A nanobody against a putative viral D-alanyl-D-alanine carboxypeptidase

The surface covered by the binder was a largely helical face of a putative D-alanyl-D-alanine carboxypeptidase from a prokaryotic dsDNA virus. A tryptophan and nearby aliphatic side chains gave it a hydrophobic patch, accompanied by loops and charged residues. The binder was a nanobody of 112 residues, numbered here sequentially and not by an antibody scheme. All structures and binding changes described were computed predictions, not experimental observations.

Target sequence: MPKRQAELEKLRDPFYSAIKWMIFLIEKEGLPLTVFETYRGADRQNYLKEKGLSNAGASQSPHNYGLAADFILDTDKCDVRKREWPEGSGVFYPDAWDYDSKEGKHAFIRLGEIAKSLGLVWGGDWKSLKDYPHVEMPEWRKNI

Starting nanobody: EVQLVESGGGLVQAGGSLRLSCVASGITIENQPLAWYRQPPGNERDWVATIIDSHTFYADSVKGRFTVSRDNAKNTLYLQMNSLEPEDTATYYCWDVTNLIWGQGTLVTVSS

Predicted structure:
Amino acid sequence: MPKRQAELEKLRDPFYSAIKWMIFLIEKEGLPLTVFETYRGADRQNYLKEKGLSNAGASQSPHNYGLAADFILDTDKCDVRKREWPEGSGVFYPDAWDYDSKEGKHAFIRLGEIAKSLGLVWGGDWKSLKDYPHVEMPEWRKNI
Amino acid sequence: EVQLVESGGGLVQAGGSLRLSCVASGITIENQPLAWYRQPPGNERDWVATIIDSHTFYADSVKGRFTVSRDNAKNTLYLQMNSLEPEDTATYYCWDVTNLIWGQGTLVTVSS
């Protein structure tokens, strides 16, 4: 399984600077969010596509260029629904992607508002294939 | 107490230019993320531009025409608006992203 990376050091400026400010503002407001993924290499991108967890192949995602970051719920700090994983296992975990819970919805909405005030694109605003954890550099294809 | 005071709005003909100022007090603006928003008559506030450190971000509708900058010595944020269009008519607000503070706004009217 290709390694998931949550470090900021492979993010490219000016996106890197904006994400540092997002993390500061998230902490200042006390939002129950944490960074899940930043840079994504080609092997991991292709793996996620093969598993149906991404619609993009290698070099087709802003994550591949350090121009996107995903934030998820810190489930130790908020009430969320539980999700069976693996499917059929009878084992349930708090759902870090739970946009439908009261606290999850609030956190992801605030994530989007912070991102937009810093000039970034929030995946929750997309008309189709909404991606509530996702933040990216606007017009990232023009900046690669 | 943090305060933001916008100025420089007025009536200008299409194709003209205008420079808005936002003077901050109660904070030092150096290194703070600051933004310009605008509210067209009868509409919601729209994001215009943001400055973070030395980096600038612009809405598609103003790219190439508007420039955000700051003068740390004067604790002032600027918006230089060139090639103005009637669709730029709005009340312009500066926004302190960190403290969640709006200015009072300054009205820009662009006539045909």

In the starting model, the binder's Pro33 in CDR1 and Ile52 in CDR2 lay against target Trp21 and Leu118, while binder Thr50 hydrogen-bonded to the backbone of target Ser117. The binder's Trp47, His55 and Phe57 covered adjoining loops, and its CDR3 reached target Lys28. Target Glu139 formed a salt bridge with framework Lys63 but also sat near the like charge of framework Asp60. This design was the first incumbent, meaning the best so far, on which each mutant was built.

For the binder carrying Pro33→Gln/Thr50→Leu/Asp53→Asn, predicted association with the target was strongly disfavored relative to the incumbent. Binder Pro33 and Thr50 had both rested on target Leu118, while Asp53 in CDR2 only grazed target Ser17. The mutant had no reliable pose. Leucine cannot make threonine's side-chain hydrogen bond, and glutamine is more polar than proline, but no single swap could be blamed.

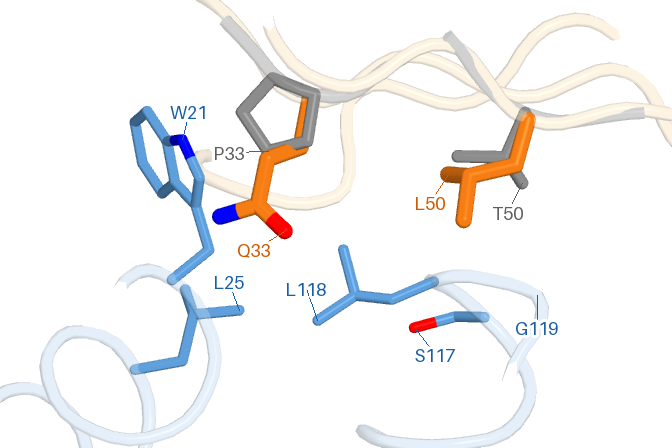
Pro33→Gln/Thr50→Leu laid onto the incumbent's pose near target Trp21, Ser117 and Leu118, with old side chains gray, new ones orange and target residues blue. Each close-up shows one of several predicted models, with close polar atoms joined by dashes; a bond that most other predictions lack is treated as absent in the text.

Were the binder to take on Asp53→Val, the expected result would be a large loss of binding. The aspartate's faint contact with target Ser17 did not explain this, and the mutant could not be placed with confidence. A β-branched residue may have disturbed the shape of CDR2.

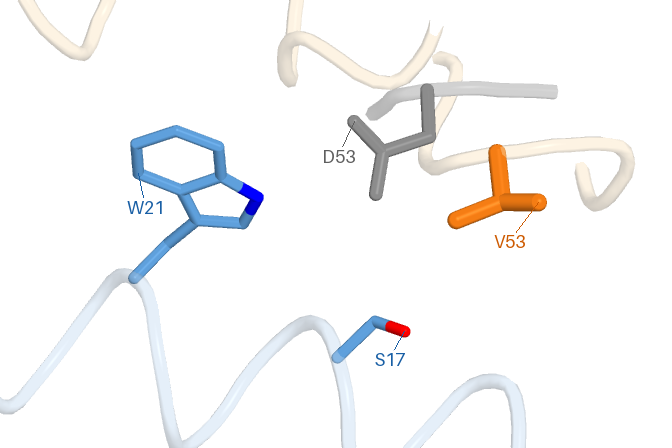
Asp53→Val beside target Ser17 and Trp21.

Computed ranking of Phe57→His/Trp95→Pro/Thr98→Ser placed it far below the incumbent. Binder Phe57 in CDR2 had covered target Pro14, Gly119 and Met137. In CDR3, Trp95 had brushed target Ser117, and the Thr98 backbone had hydrogen-bonded to target Lys28. No dependable complex emerged, perhaps because histidine suited the nonpolar patch poorly or because proline distorted the base of CDR3.

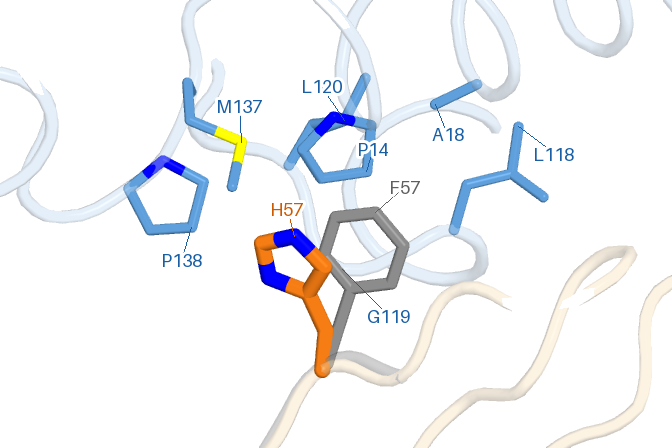
Phe57→His overlaid on the incumbent's pose, near target Pro14, Gly119 and Met137.

In the modelled complex, Thr50→Glu/Ile52→Val/Asp53→Glu was a sharply affinity-reducing change. Of these CDR2 residues, Ile52 had lain against target Ala18, Trp21 and Leu118, and Thr50 had bonded to the target backbone. Valine would shorten the first contact and glutamate would bring charge into the second, although the pose was uncertain and the swaps were not separated.

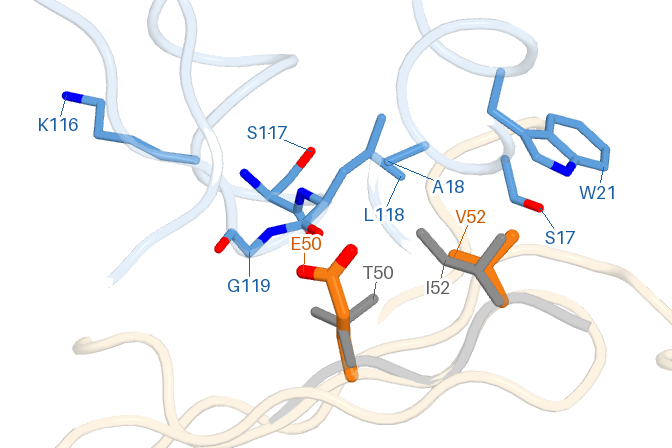
Thr50→Glu/Ile52→Val superposed on the incumbent's pose, with target Ala18, Trp21, Ser117 and Leu118.

In the Ile29→Val mutant, the binder's predicted hold on the target was weaker. This CDR1 residue had made no lasting contact with the target, and the mutant found no clear pose, so the contacts offered no explanation. The isoleucine may have supported its own loop.

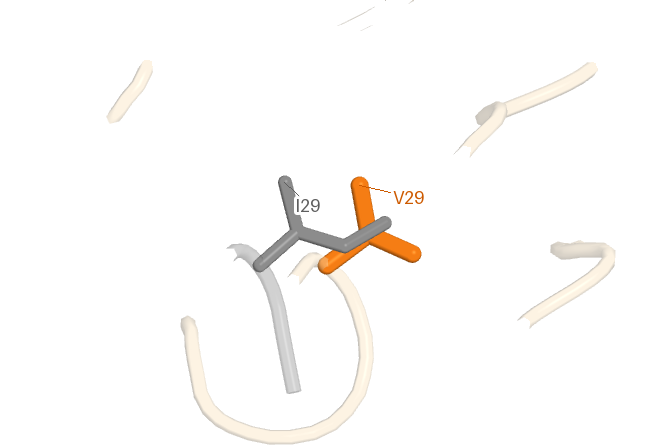
Ile29→Val, with no target residue close enough to be drawn.

For the binder carrying Thr50→Trp, modelled association was heavily disfavored relative to the incumbent. The small threonine had fitted against target Leu118 while bonding to the backbone of target Ser117. The mutant's placement was unresolved, and an indole was probably too bulky to sit so close to the target's main chain.

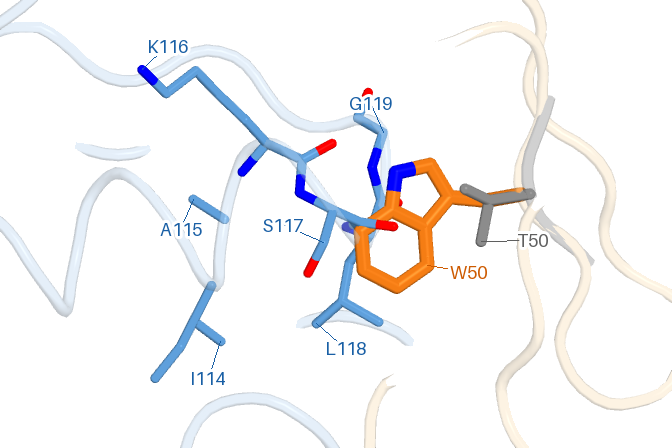
Thr50→Trp laid onto the incumbent's pose beside target Lys116, Ser117 and Leu118.

Were the binder to adopt Asn31→Thr/Pro33→Tyr/Phe57→Leu, the predicted result would be a severe loss of binding. In CDR1, Asn31 had only skimmed target Trp21, whereas Pro33 had pressed against it. Tyrosine might have crowded that spot, and leucine might have covered target Pro14 and Met137 less well than phenylalanine. With combined swaps and no trustworthy pose, the cause stayed open.

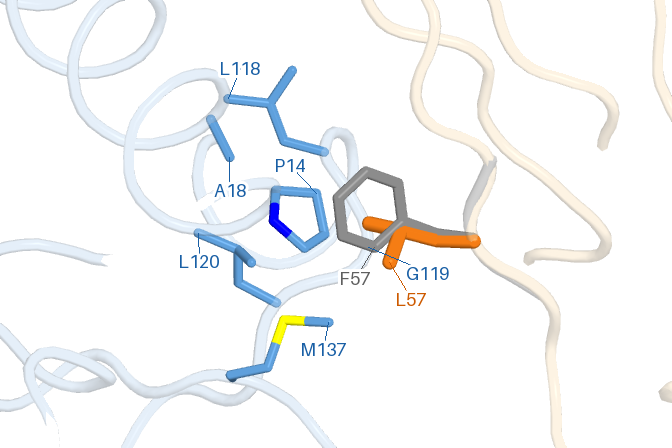
Phe57→Leu overlaid on the incumbent's pose, with target Pro14, Gly119 and Met137.

Scoring of Thr98→Tyr against the target put its predicted binding below the incumbent's. The hydrogen bond to target Lys28 had come from the binder's backbone, which tyrosine would retain, yet the mutant did not dock convincingly. The large ring may have been hard to accommodate against the target helix.

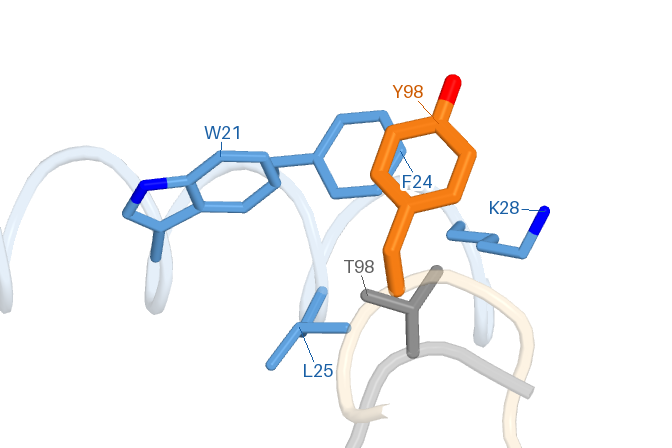
Thr98→Tyr near target Trp21, Phe24, Leu25 and Lys28.

For the binder in complex with the target, Phe57→Arg/Trp95→Thr/Val97→His was computed to reduce affinity greatly. The CDR3 residues Trp95 and Val97 had made only glancing contact around target Ser117, and the mutant had no settled pose. Putting a charge where binder Phe57 had met nonpolar target residues was a plausible cause, though not an isolated one.

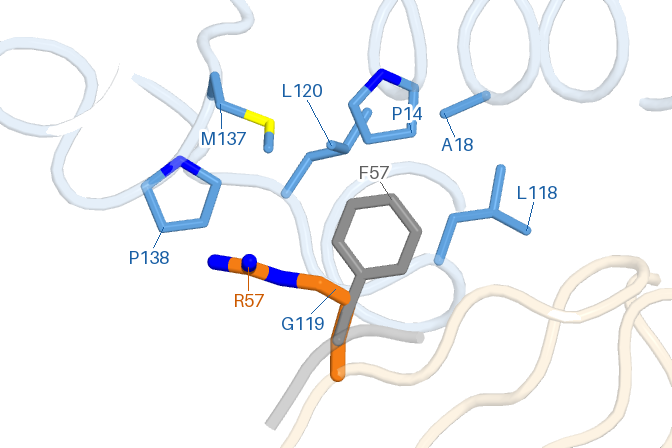
Phe57→Arg among target Pro14, Met137 and Pro138.

In the His55→Arg mutant, the binder's hold was predicted to be much weaker. The CDR2 histidine had leaned on target Pro14, and no new contacts could be assigned reliably. A compact ring probably suited the proline better than a long, charged chain did.

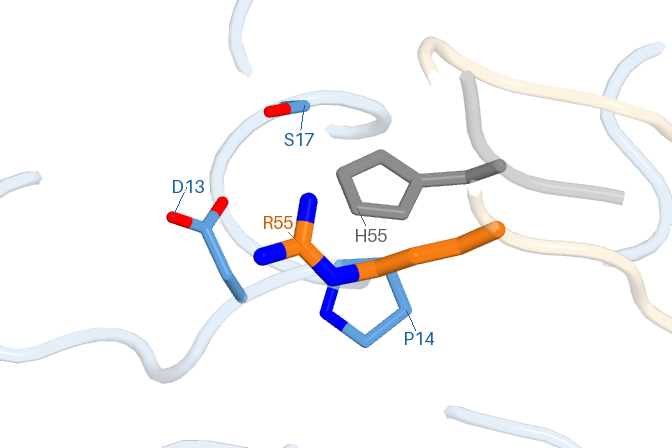
His55→Arg beside target Asp13, Pro14 and Ser17.

With Asn99→Trp, computed association was strongly disfavored relative to the incumbent. This CDR3 asparagine had scarcely reached target Lys28, so lost contact did not account for the drop. The mutant's pose was indeterminate, possibly because the added bulk rearranged the loop.

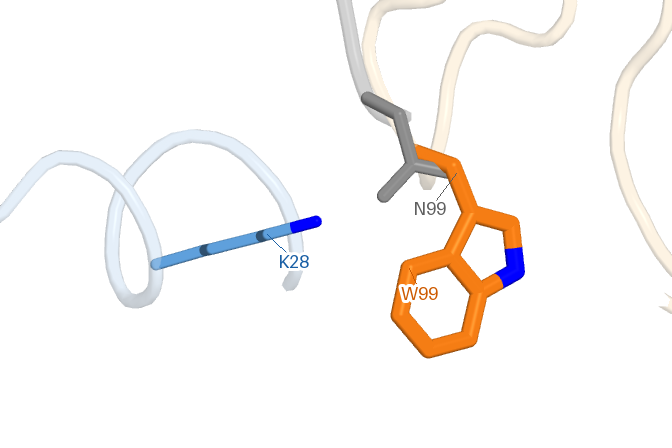
Asn99→Trp next to target Lys28.

Were the binder to take on Gln32→Gly/His55→Lys/Phe57→His, a large loss of binding would be expected. Binder Gln32 had lightly touched target Trp21, while binder His55 and Phe57 had shared target Pro14. No firm pose remained. Altering both partners of that proline may have been costly, but glycine could also have loosened CDR1.

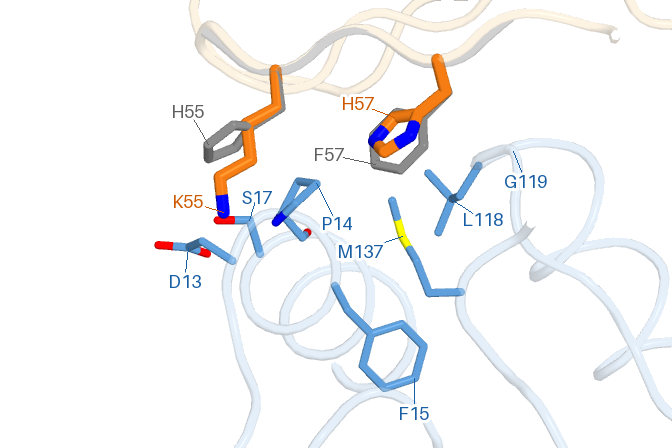
His55→Lys/Phe57→His superposed on the incumbent's pose near target Asp13, Pro14 and Met137.

Computed ranking of Leu100→Arg placed it far above the incumbent. The CDR3 leucine had lacked any steady partner, whereas arginine formed a salt bridge with target Glu29. It also came near target Arg110, but the new pairing apparently outweighed that repulsion. Elsewhere, binder Ile52 gained contact with target Ser17. This mutant became the incumbent.

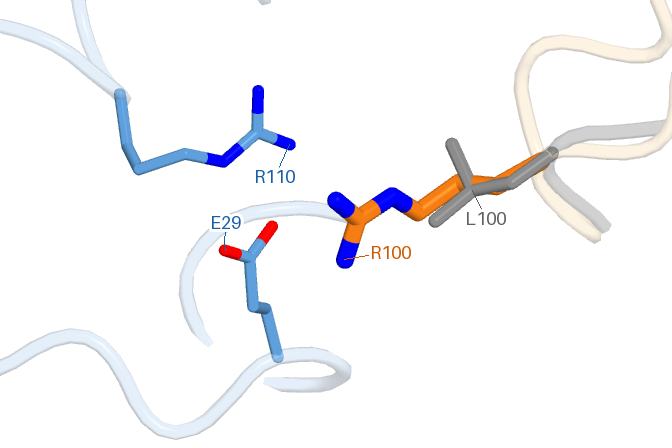
Leu100→Arg with target Glu29 and Arg110.

In the modelled complex, Gln32→Asn/Phe57→Met/Thr98→Val was an affinity-enhancing change. Binder Met57 kept contact with target Pro14 and Met137 and exchanged target Gly119 for Pro138. Binder Val98 met target Trp21, whereas the incumbent's threonine had lain on target Leu25 and Lys28, and binder Asn32 made no persistent contact.

The wider interface shifted too. Framework Tyr37 gained hydrogen bonds to the backbone of target Lys116 and Ser117, and framework Trp47 reached target Pro138. The binder lost the links from its Thr50, Ile52 and Lys63 to target Ser117, Leu118 and Glu139, respectively. Methionine and valine plausibly suited their nonpolar surroundings, but no swap could be credited alone. All three were carried forward with Arg100.

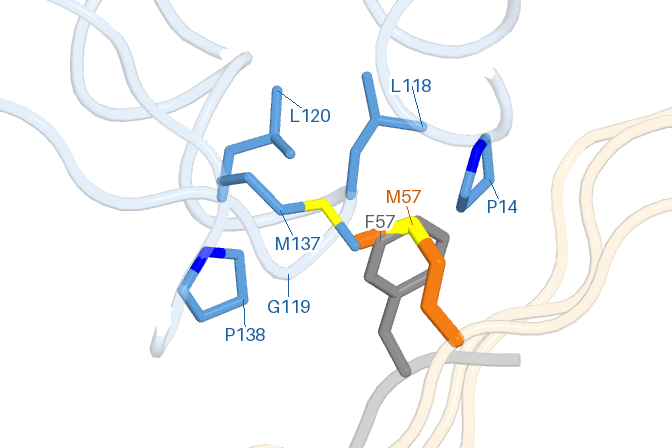
Phe57→Met against target Pro14, Met137 and Pro138.

In the Thr50→Ile/Val97→Phe/Arg100→Val mutant, the predicted hold on the target was far weaker. In the incumbent, binder Thr50 had hydrogen-bonded to the backbone of target Leu118, and binder Val97 had nestled against target Ser117 and Leu118. Binder Arg100 had been near target Arg110, without its salt bridge in that model. The mutant gave no credible pose. Loss of the hydroxyl, crowding by phenylalanine or removal of the charge could each have contributed, and the incumbent stayed.

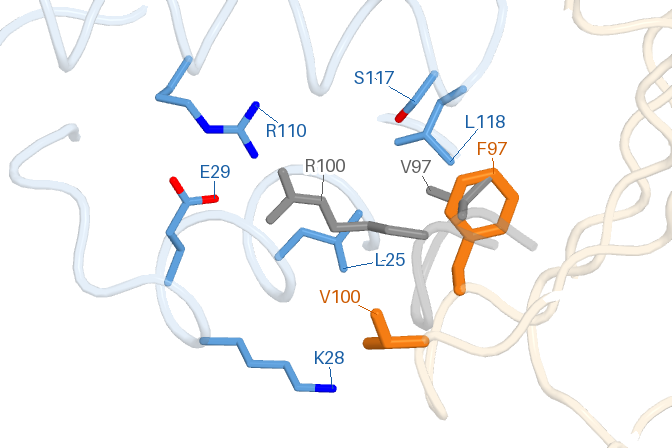
Val97→Phe/Arg100→Val near target Glu29, Arg110, Ser117 and Leu118.

For the binder carrying Ile52→Phe, predicted association was favored over the incumbent. Phenylalanine touched the same target residues, Ser17, Ala18 and Trp21, and its broader ring perhaps covered them more fully. Binder Thr50 regained its bond to the backbone of target Ser117, binder Asp53 settled against target Trp21, and binder His55 hydrogen-bonded to target Ser17. The framework Tyr37 bonds and the contact of Trp47 with target Pro138 disappeared. The swap was kept.

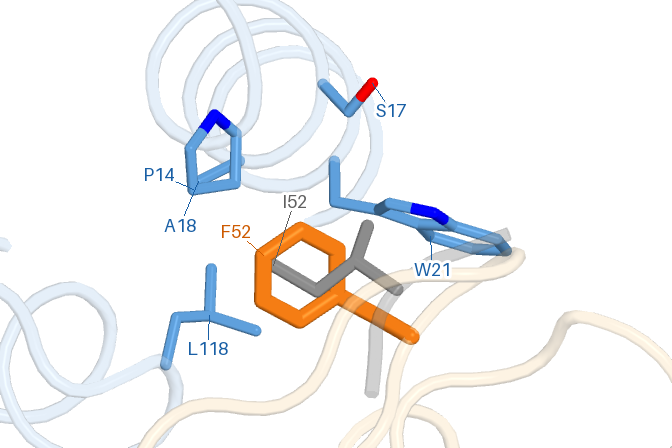
Ile52→Phe against target Ser17, Ala18 and Trp21.

The best design overall carried Gln32→Asn/Ile52→Phe/Phe57→Met/Thr98→Val/Leu100→Arg. It ranked far above the start in predicted binding, with a confidently modelled interface.

Final nanobody: EVQLVESGGGLVQAGGSLRLSCVASGITIENNPLAWYRQPPGNERDWVATIFDSHTMYADSVKGRFTVSRDNAKNTLYLQMNSLEPEDTATYYCWDVVNRIWGQGTLVTVSS

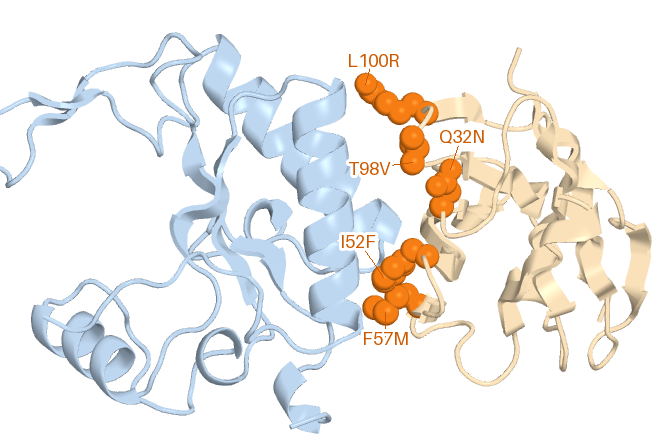
The whole final complex, with the target pale blue, the binder pale orange and side chains that differ from the start as orange spheres.

The predictions favored a binder that covered target Trp21 and its neighbors with proline at 33 and phenylalanine at 52, and offered the target backbone a small hydrogen-bonding threonine at 50. They also favored keeping binder Asp53 and His55, which ended up hydrogen-bonded to target Trp21 and Ser17, respectively. Arginine at binder position 100, within reach of target Glu29, gave the largest gain. Binder Met57 beside target Met137 and Pro138, and binder Val98, finally on target Phe24, Leu25 and Lys28, suggested a preference for modest nonpolar side chains there, though they were only tested together.

Single swaps argued against large aromatics at binder positions 50, 98 and 99, arginine at 55, and valine at 29 or 53. Polar or charged residues at 57 were disfavored only in combinations. Even positions with little direct contact proved sensitive in the predictions, so a sparse contact was no assurance that a residue could be freely replaced.